# Antibody replacements against a cyanobacterial DUF4926 protein

Our target is a DUF4926 domain-containing protein from Cyanophyceae: MKVKLYDQIQTLVDVSSDFNDRPIPSGTIGTIVECYTHPEEGYAVDLRIANPALIGEATYENVILQPEQFIVIPQPAKIIAS

Our starting antibody Fv has heavy (HC) and light (LC) chains, each numbered sequentially: VH: QVQLQQSGAELVKPGASVKLSCKASGYNFTDSNMYWVKQRPGQGLEWIGEIIPLLNVTNFNEKFKSKATLTVDKSSSTAYMQLSSLTSEDSAVYYCTRRRGGGYWGQGTLVTVSA VL: DIQMTQSPASLSVSVGETVTITCRASENIIGKLAWYQQKQGKSPQLLVYAASNLADGVPSRFSGSGSGTQYSLKINSLQSEDFGSYYCQHYSVKSYTFGGGTKLEIK

Every structure here is computed, and every effect on binding is a prediction drawn from the modelled interface, not a measurement.

## HC I52V, HC N56S and LC Y49W

We begin with the starting design as the incumbent. HC I52 rests against target Y36 and I64, HC N56 grazes target P39, and LC Y49 lies against target F19 while hydrogen-bonding to N20.

This variant is expected to reduce affinity. The shorter valine loses Y36 and serine makes no lasting contact. Tryptophan keeps F19 and adds target T59, but drops the hydrogen bond. Either the Y36 or the N20 loss could be responsible.

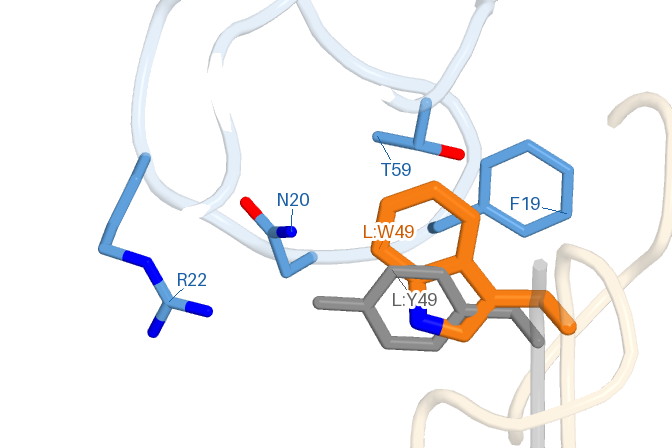
LC Y49W near target F19, N20 and T59, with the old side chain gray, the new one orange and target residues blue. Here and below, any dashes link polar atoms that lie close in one sampled model; some don't hold up in repeat predictions, and the text doesn't count them.

## LC S52T, D56R and Y91F

LC S52 brushes target L54, LC D56 forms a salt bridge with target R22, and LC Y91 leans on target F19.

Predicted affinity hardly moves, so the incumbent stays. Threonine loses touch, arginine finds another partner in target D21, and phenylalanine still meets F19. Perhaps one salt bridge substitutes for the other.

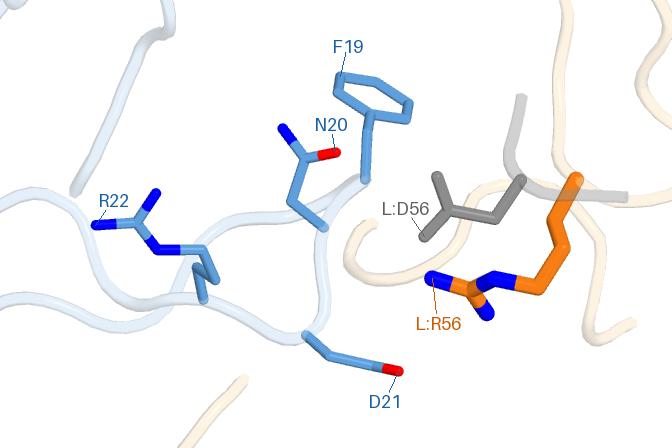
LC D56R beside target D21 and R22.

## HC V57D, R100I and Y104L

HC V57 sits against target Y36 and HC R100 against target D18, while HC Y104 has no stable partner.

These replacements are expected to reduce affinity sharply. No reliable binding arrangement emerges, so we can only suspect a cause, such as placing aspartate's charge against an aromatic ring.

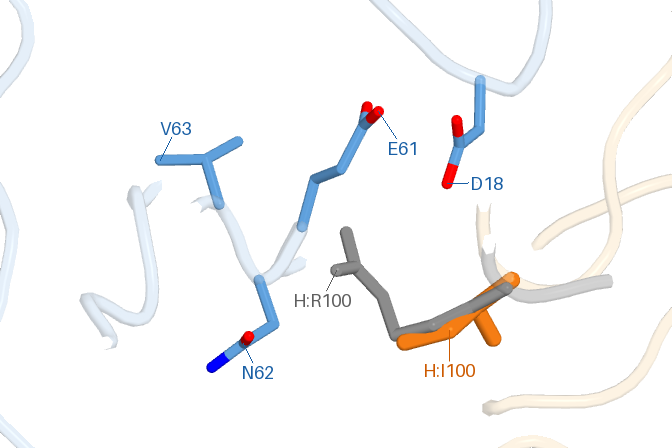
HC R100I near target D18 and N62.

## LC N53D

LC N53, in CDR-L2, hydrogen-bonds to target N51.

We expect about the same affinity, and keep the incumbent. Aspartate gives up that bond and merely skims target T59, suggesting the bond contributes little.

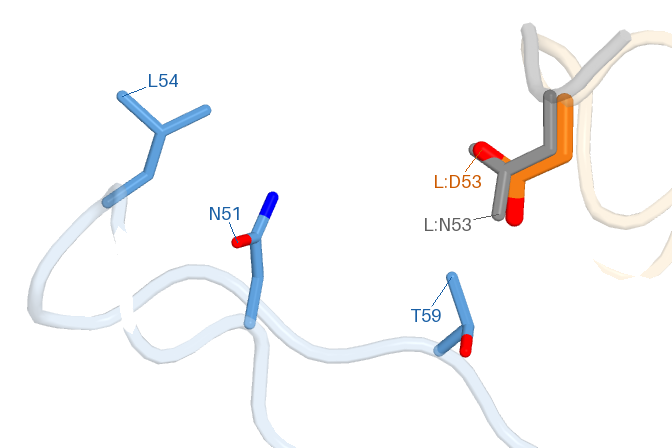
LC N53D with target N51, L54 and T59.

## LC V93F

Now to CDR-L3, where LC V93 has no steady contact with the target.

This replacement is expected to enhance affinity, and the variant becomes the incumbent. Phenylalanine reaches target V33, E34, Y36, A44 and N62, probably covering a patch of the strands that valine is too short to reach. Elsewhere, HC R99 trades its salt bridge with target D18 for a hydrogen bond to the target N20 backbone.

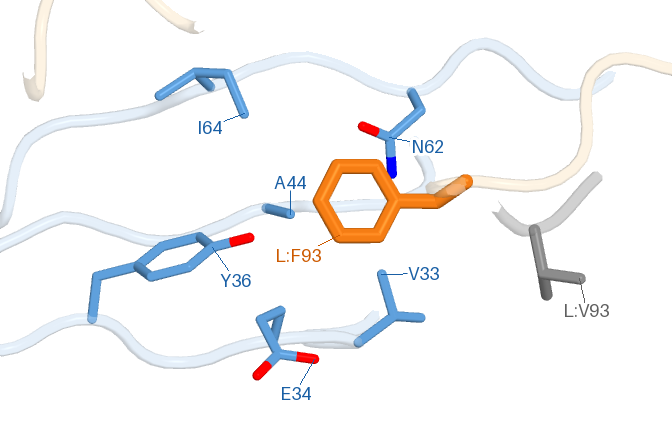
LC V93F among target V33, E34, Y36, A44 and N62.

## HC G103A

HC G103, in CDR-H3, has no regular partner.

Adding a methyl group is expected to leave affinity unchanged, so glycine stays. Alanine only grazes target D18 and F19, apparently too lightly to matter.

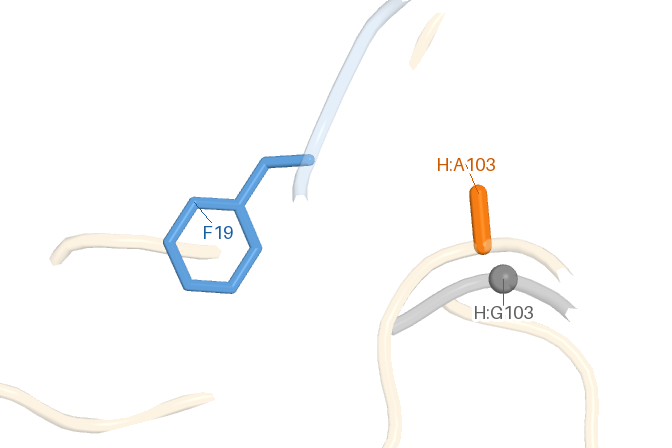
HC G103A beside target F19.

## HC R100P

In this incumbent, HC R100 forms a salt bridge with target D18, and both touches and hydrogen-bonds to target N62.

The prediction is essentially level, and we retain arginine. Proline just brushes target F19, but look at the neighbours: HC S32, R98 and R99 all gain bonds to D18. They may compensate, even though HC R99 loses hydrogen bonds to the target backbone.

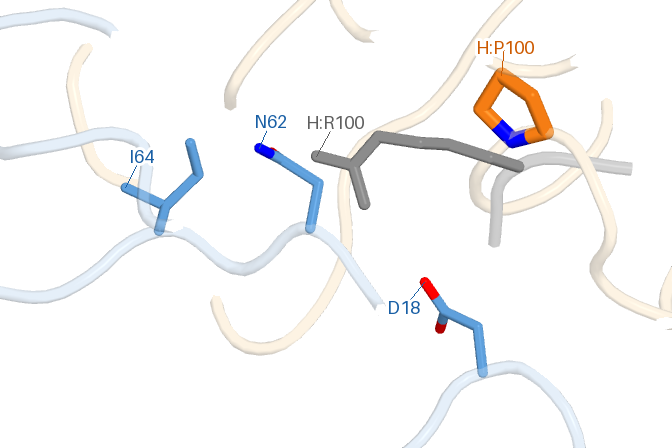
HC R100P near target D18, N62 and I64.

## HC L55D

HC L55, in CDR-H2, nestles among target Y36, E40, G42 and I64.

Aspartate is expected to reduce affinity greatly, and the complex cannot be placed with confidence. A carboxylate probably suits this spot poorly, since it must shed water beside hydrophobic groups and the negative E40.

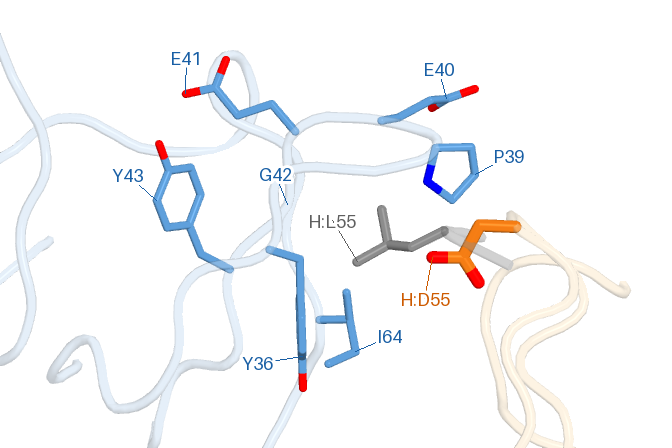
HC L55D among target Y36, E40, G42 and I64.

## HC N56Y

Next door, HC N56 makes glancing contact with target P39.

No real change in affinity is predicted, and the incumbent holds. Even tyrosine only skims target P39 and E40, so this position seems peripheral.

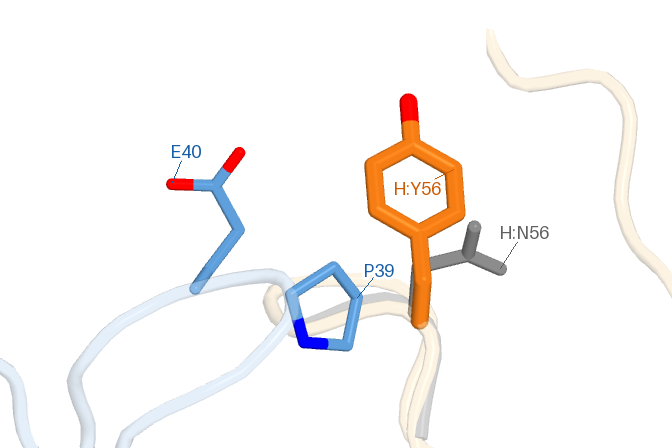
HC N56Y beside target P39 and E40.

## HC N56G, HC Y104R and LC N53I

HC N56 still grazes target P39. In the incumbent, HC Y104 hydrogen-bonds to target D21, and LC N53 lightly touches target T59.

Together these are expected to enhance affinity, and we carry all three forward. Neither new HC residue holds a contact, but LC I53 settles against target L54, and LC K32 now meets target Y60. The hydrophobic pairing of isoleucine and leucine is a plausible reason, though we cannot separate the replacements.

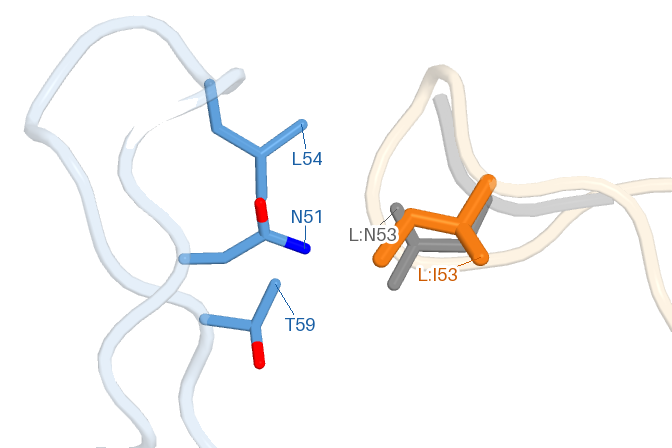
LC N53I with target N51, L54 and T59.

## HC L55V, HC N59A and LC Y49Q

HC L55 contacts target Y36, E40, G42 and I64, and HC N59 brushes that same Y36. LC Y49, a framework residue, engages target F19 and N20.

We expect this combination to reduce affinity. The binder shifts, with valine keeping only Y36, alanine losing contact, and glutamine holding F19 without the N20 bond. Thinner packing and the missing bond may both contribute.

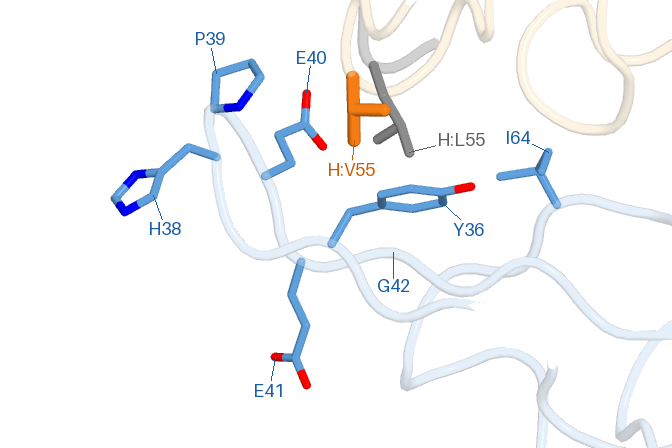
HC L55V near target Y36, E40, G42 and I64.

## HC D31S, HC L54F and LC Y49H

HC D31 skims target S16, HC L54 rests on target Q66, and LC Y49 holds target F19 and N20.

The variant is expected to reduce affinity. Serine still skims S16, and phenylalanine adds target E40 to Q66. Histidine keeps F19 but loses the N20 hydrogen bond, which makes it our likeliest suspect.

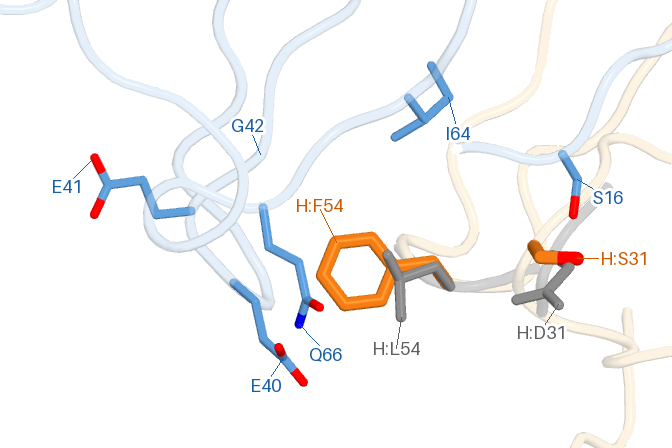
HC L54F and D31S with target S16, E40 and Q66.

## HC N33R, HC G103I and LC Y49V

HC N33 and G103 just reach target I64 and D18, respectively, while LC Y49 has its usual target partners, F19 and N20.

Here the expected reduction in affinity is large. Yet arginine hydrogen-bonds to target N62, and isoleucine gains a backbone bond with D18 and lies against F19 and N20. Valine lacks the N20 bond and LC K32 leaves target Y60, but the contacts hardly explain so steep a fall.

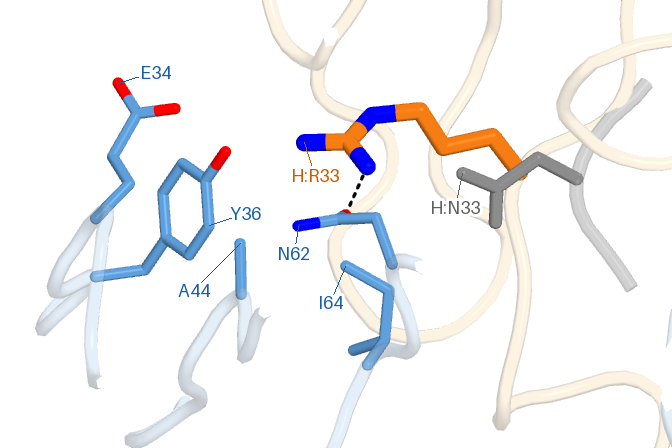
HC N33R near target Y36, N62 and I64.

## LC S92T

LC S92, in CDR-L3, makes no lasting target contact.

Affinity is predicted to stay much the same, so serine remains. Threonine finds no partner either, and a new backbone bond between HC G102 and target D18 seems to add little.

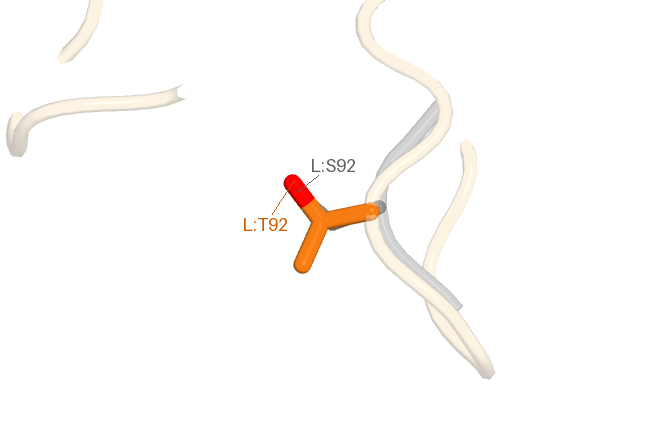
LC S92T, with no target residue close enough to draw.

## LC Y49R, F93Y and K94E

LC Y49 engages target F19 and N20, LC F93 covers target V33, E34, A44 and N62, and LC K94 forms a salt bridge with that E34.

This set is expected to reduce affinity. Arginine loses N20, tyrosine loses N62, and glutamate puts a negative charge beside E34. Repulsion is a reasonable explanation, although the bridge from LC D56 to target R22 also disappears.

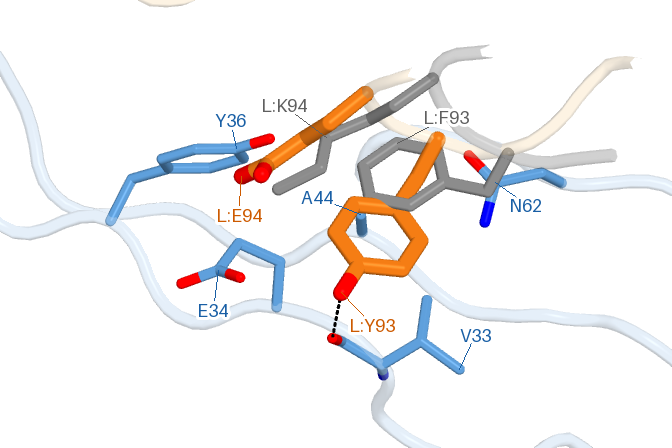
LC F93Y and K94E near target V33, E34, A44 and N62.

## HC L54D, LC Y49L and LC D56H

HC L54 touches target Q66, LC Y49 contacts target F19 and N20, and LC D56 pairs with target R22.

These replacements are expected to reduce affinity severely, leaving no trustworthy arrangement to inspect. Giving up a hydrophobic contact, a hydrogen bond and a salt bridge together may be too much.

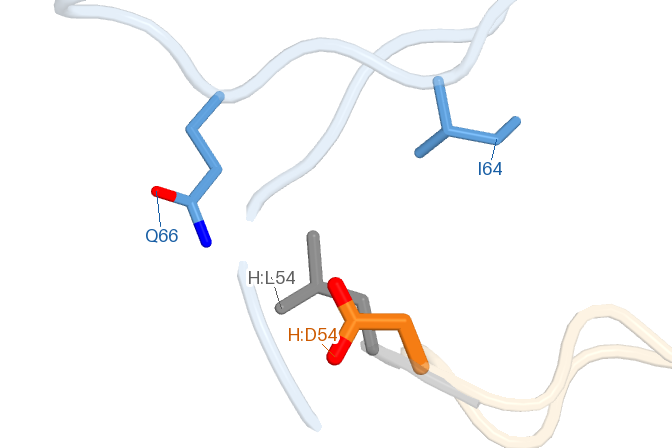
HC L54D beside target I64 and Q66.

## HC G103Y, LC K32G and LC Y49Q

HC G103 grazes target D18, LC K32 lies against target Y60, and LC Y49 meets target F19 and N20.

A steep reduction in affinity is expected. The new tyrosine makes extensive contact along target D18 to D21, but the binder shifts. Glycine loses Y60, glutamine loses N20, and LC F93 leaves target V33 and E34. Bulk at HC 103 may pry other contacts apart.

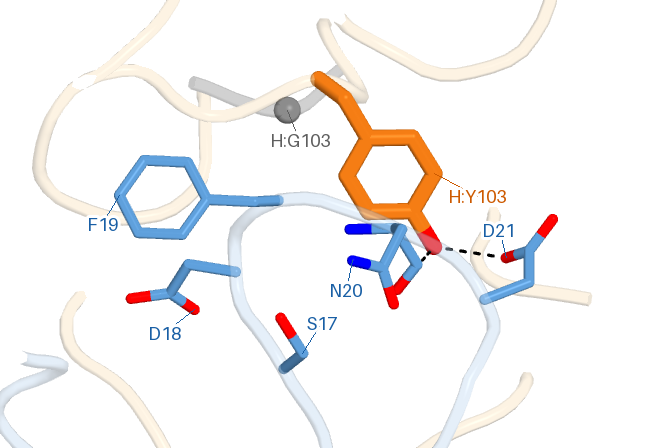
HC G103Y along target D18, F19, N20 and D21.

## HC P53I, HC L54I and LC K32L

HC P53 has no steady partner, HC L54 rests on target Q66, and LC K32, in CDR-L1, leans on target Y60.

This variant is expected to enhance affinity and takes over as the incumbent. HC I53 stays out of contact and HC I54 keeps Q66, while LC L32 is joined on Y60 by LC I30. A more hydrophobic setting for that ring may help, as might removing proline from CDR-H2; neither is tested alone.

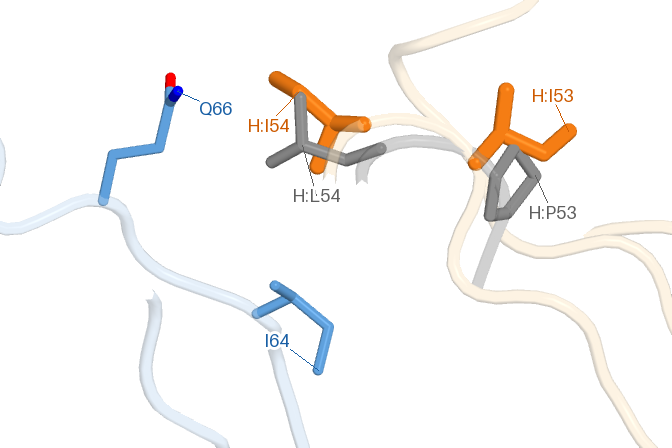
HC L54I and P53I near target I64 and Q66.

## HC P53I, L54I, N56G and Y104R with LC K32L, N53I and V93F

That incumbent is our best design overall, and its seven replacements are expected to enhance affinity greatly over the start.

Here is its sequence: VH: QVQLQQSGAELVKPGASVKLSCKASGYNFTDSNMYWVKQRPGQGLEWIGEIIIILGVTNFNEKFKSKATLTVDKSSSTAYMQLSSLTSEDSAVYYCTRRRGGGRWGQGTLVTVSA VL: DIQMTQSPASLSVSVGETVTITCRASENIIGLLAWYQQKQGKSPQLLVYAASILADGVPSRFSGSGSGTQYSLKINSLQSEDFGSYYCQHYSFKSYTFGGGTKLEIK

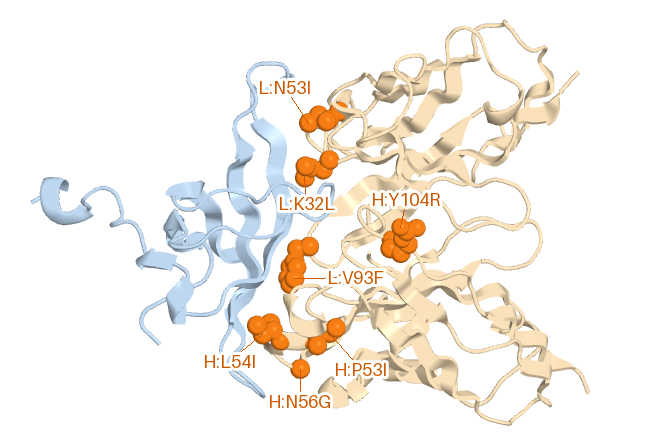
The whole final complex, with the target pale blue, the binder pale orange and side chains that differ from the start as orange spheres.

So what does this target want? The predictions favor hydrophobic coverage of its strands. The clearest cases are phenylalanine at LC 93, over target V33 and A44, and leucine at HC 55, which joins HC I52 and V57 around target Y36. With less certainty, they favor aliphatic side chains at LC 32 and LC 53, facing target Y60 and L54.

They also favor keeping tyrosine at LC 49, for target F19 and N20, and lysine at LC 94, opposite target E34. Every variant replacing either fares worse, though always alongside other replacements.

What they discourage is aspartate on the contact face of CDR-H2, above all at HC 55, and probably negative charge at LC 94 or bulk at HC 103, where extra contacts come with much lower predicted affinity.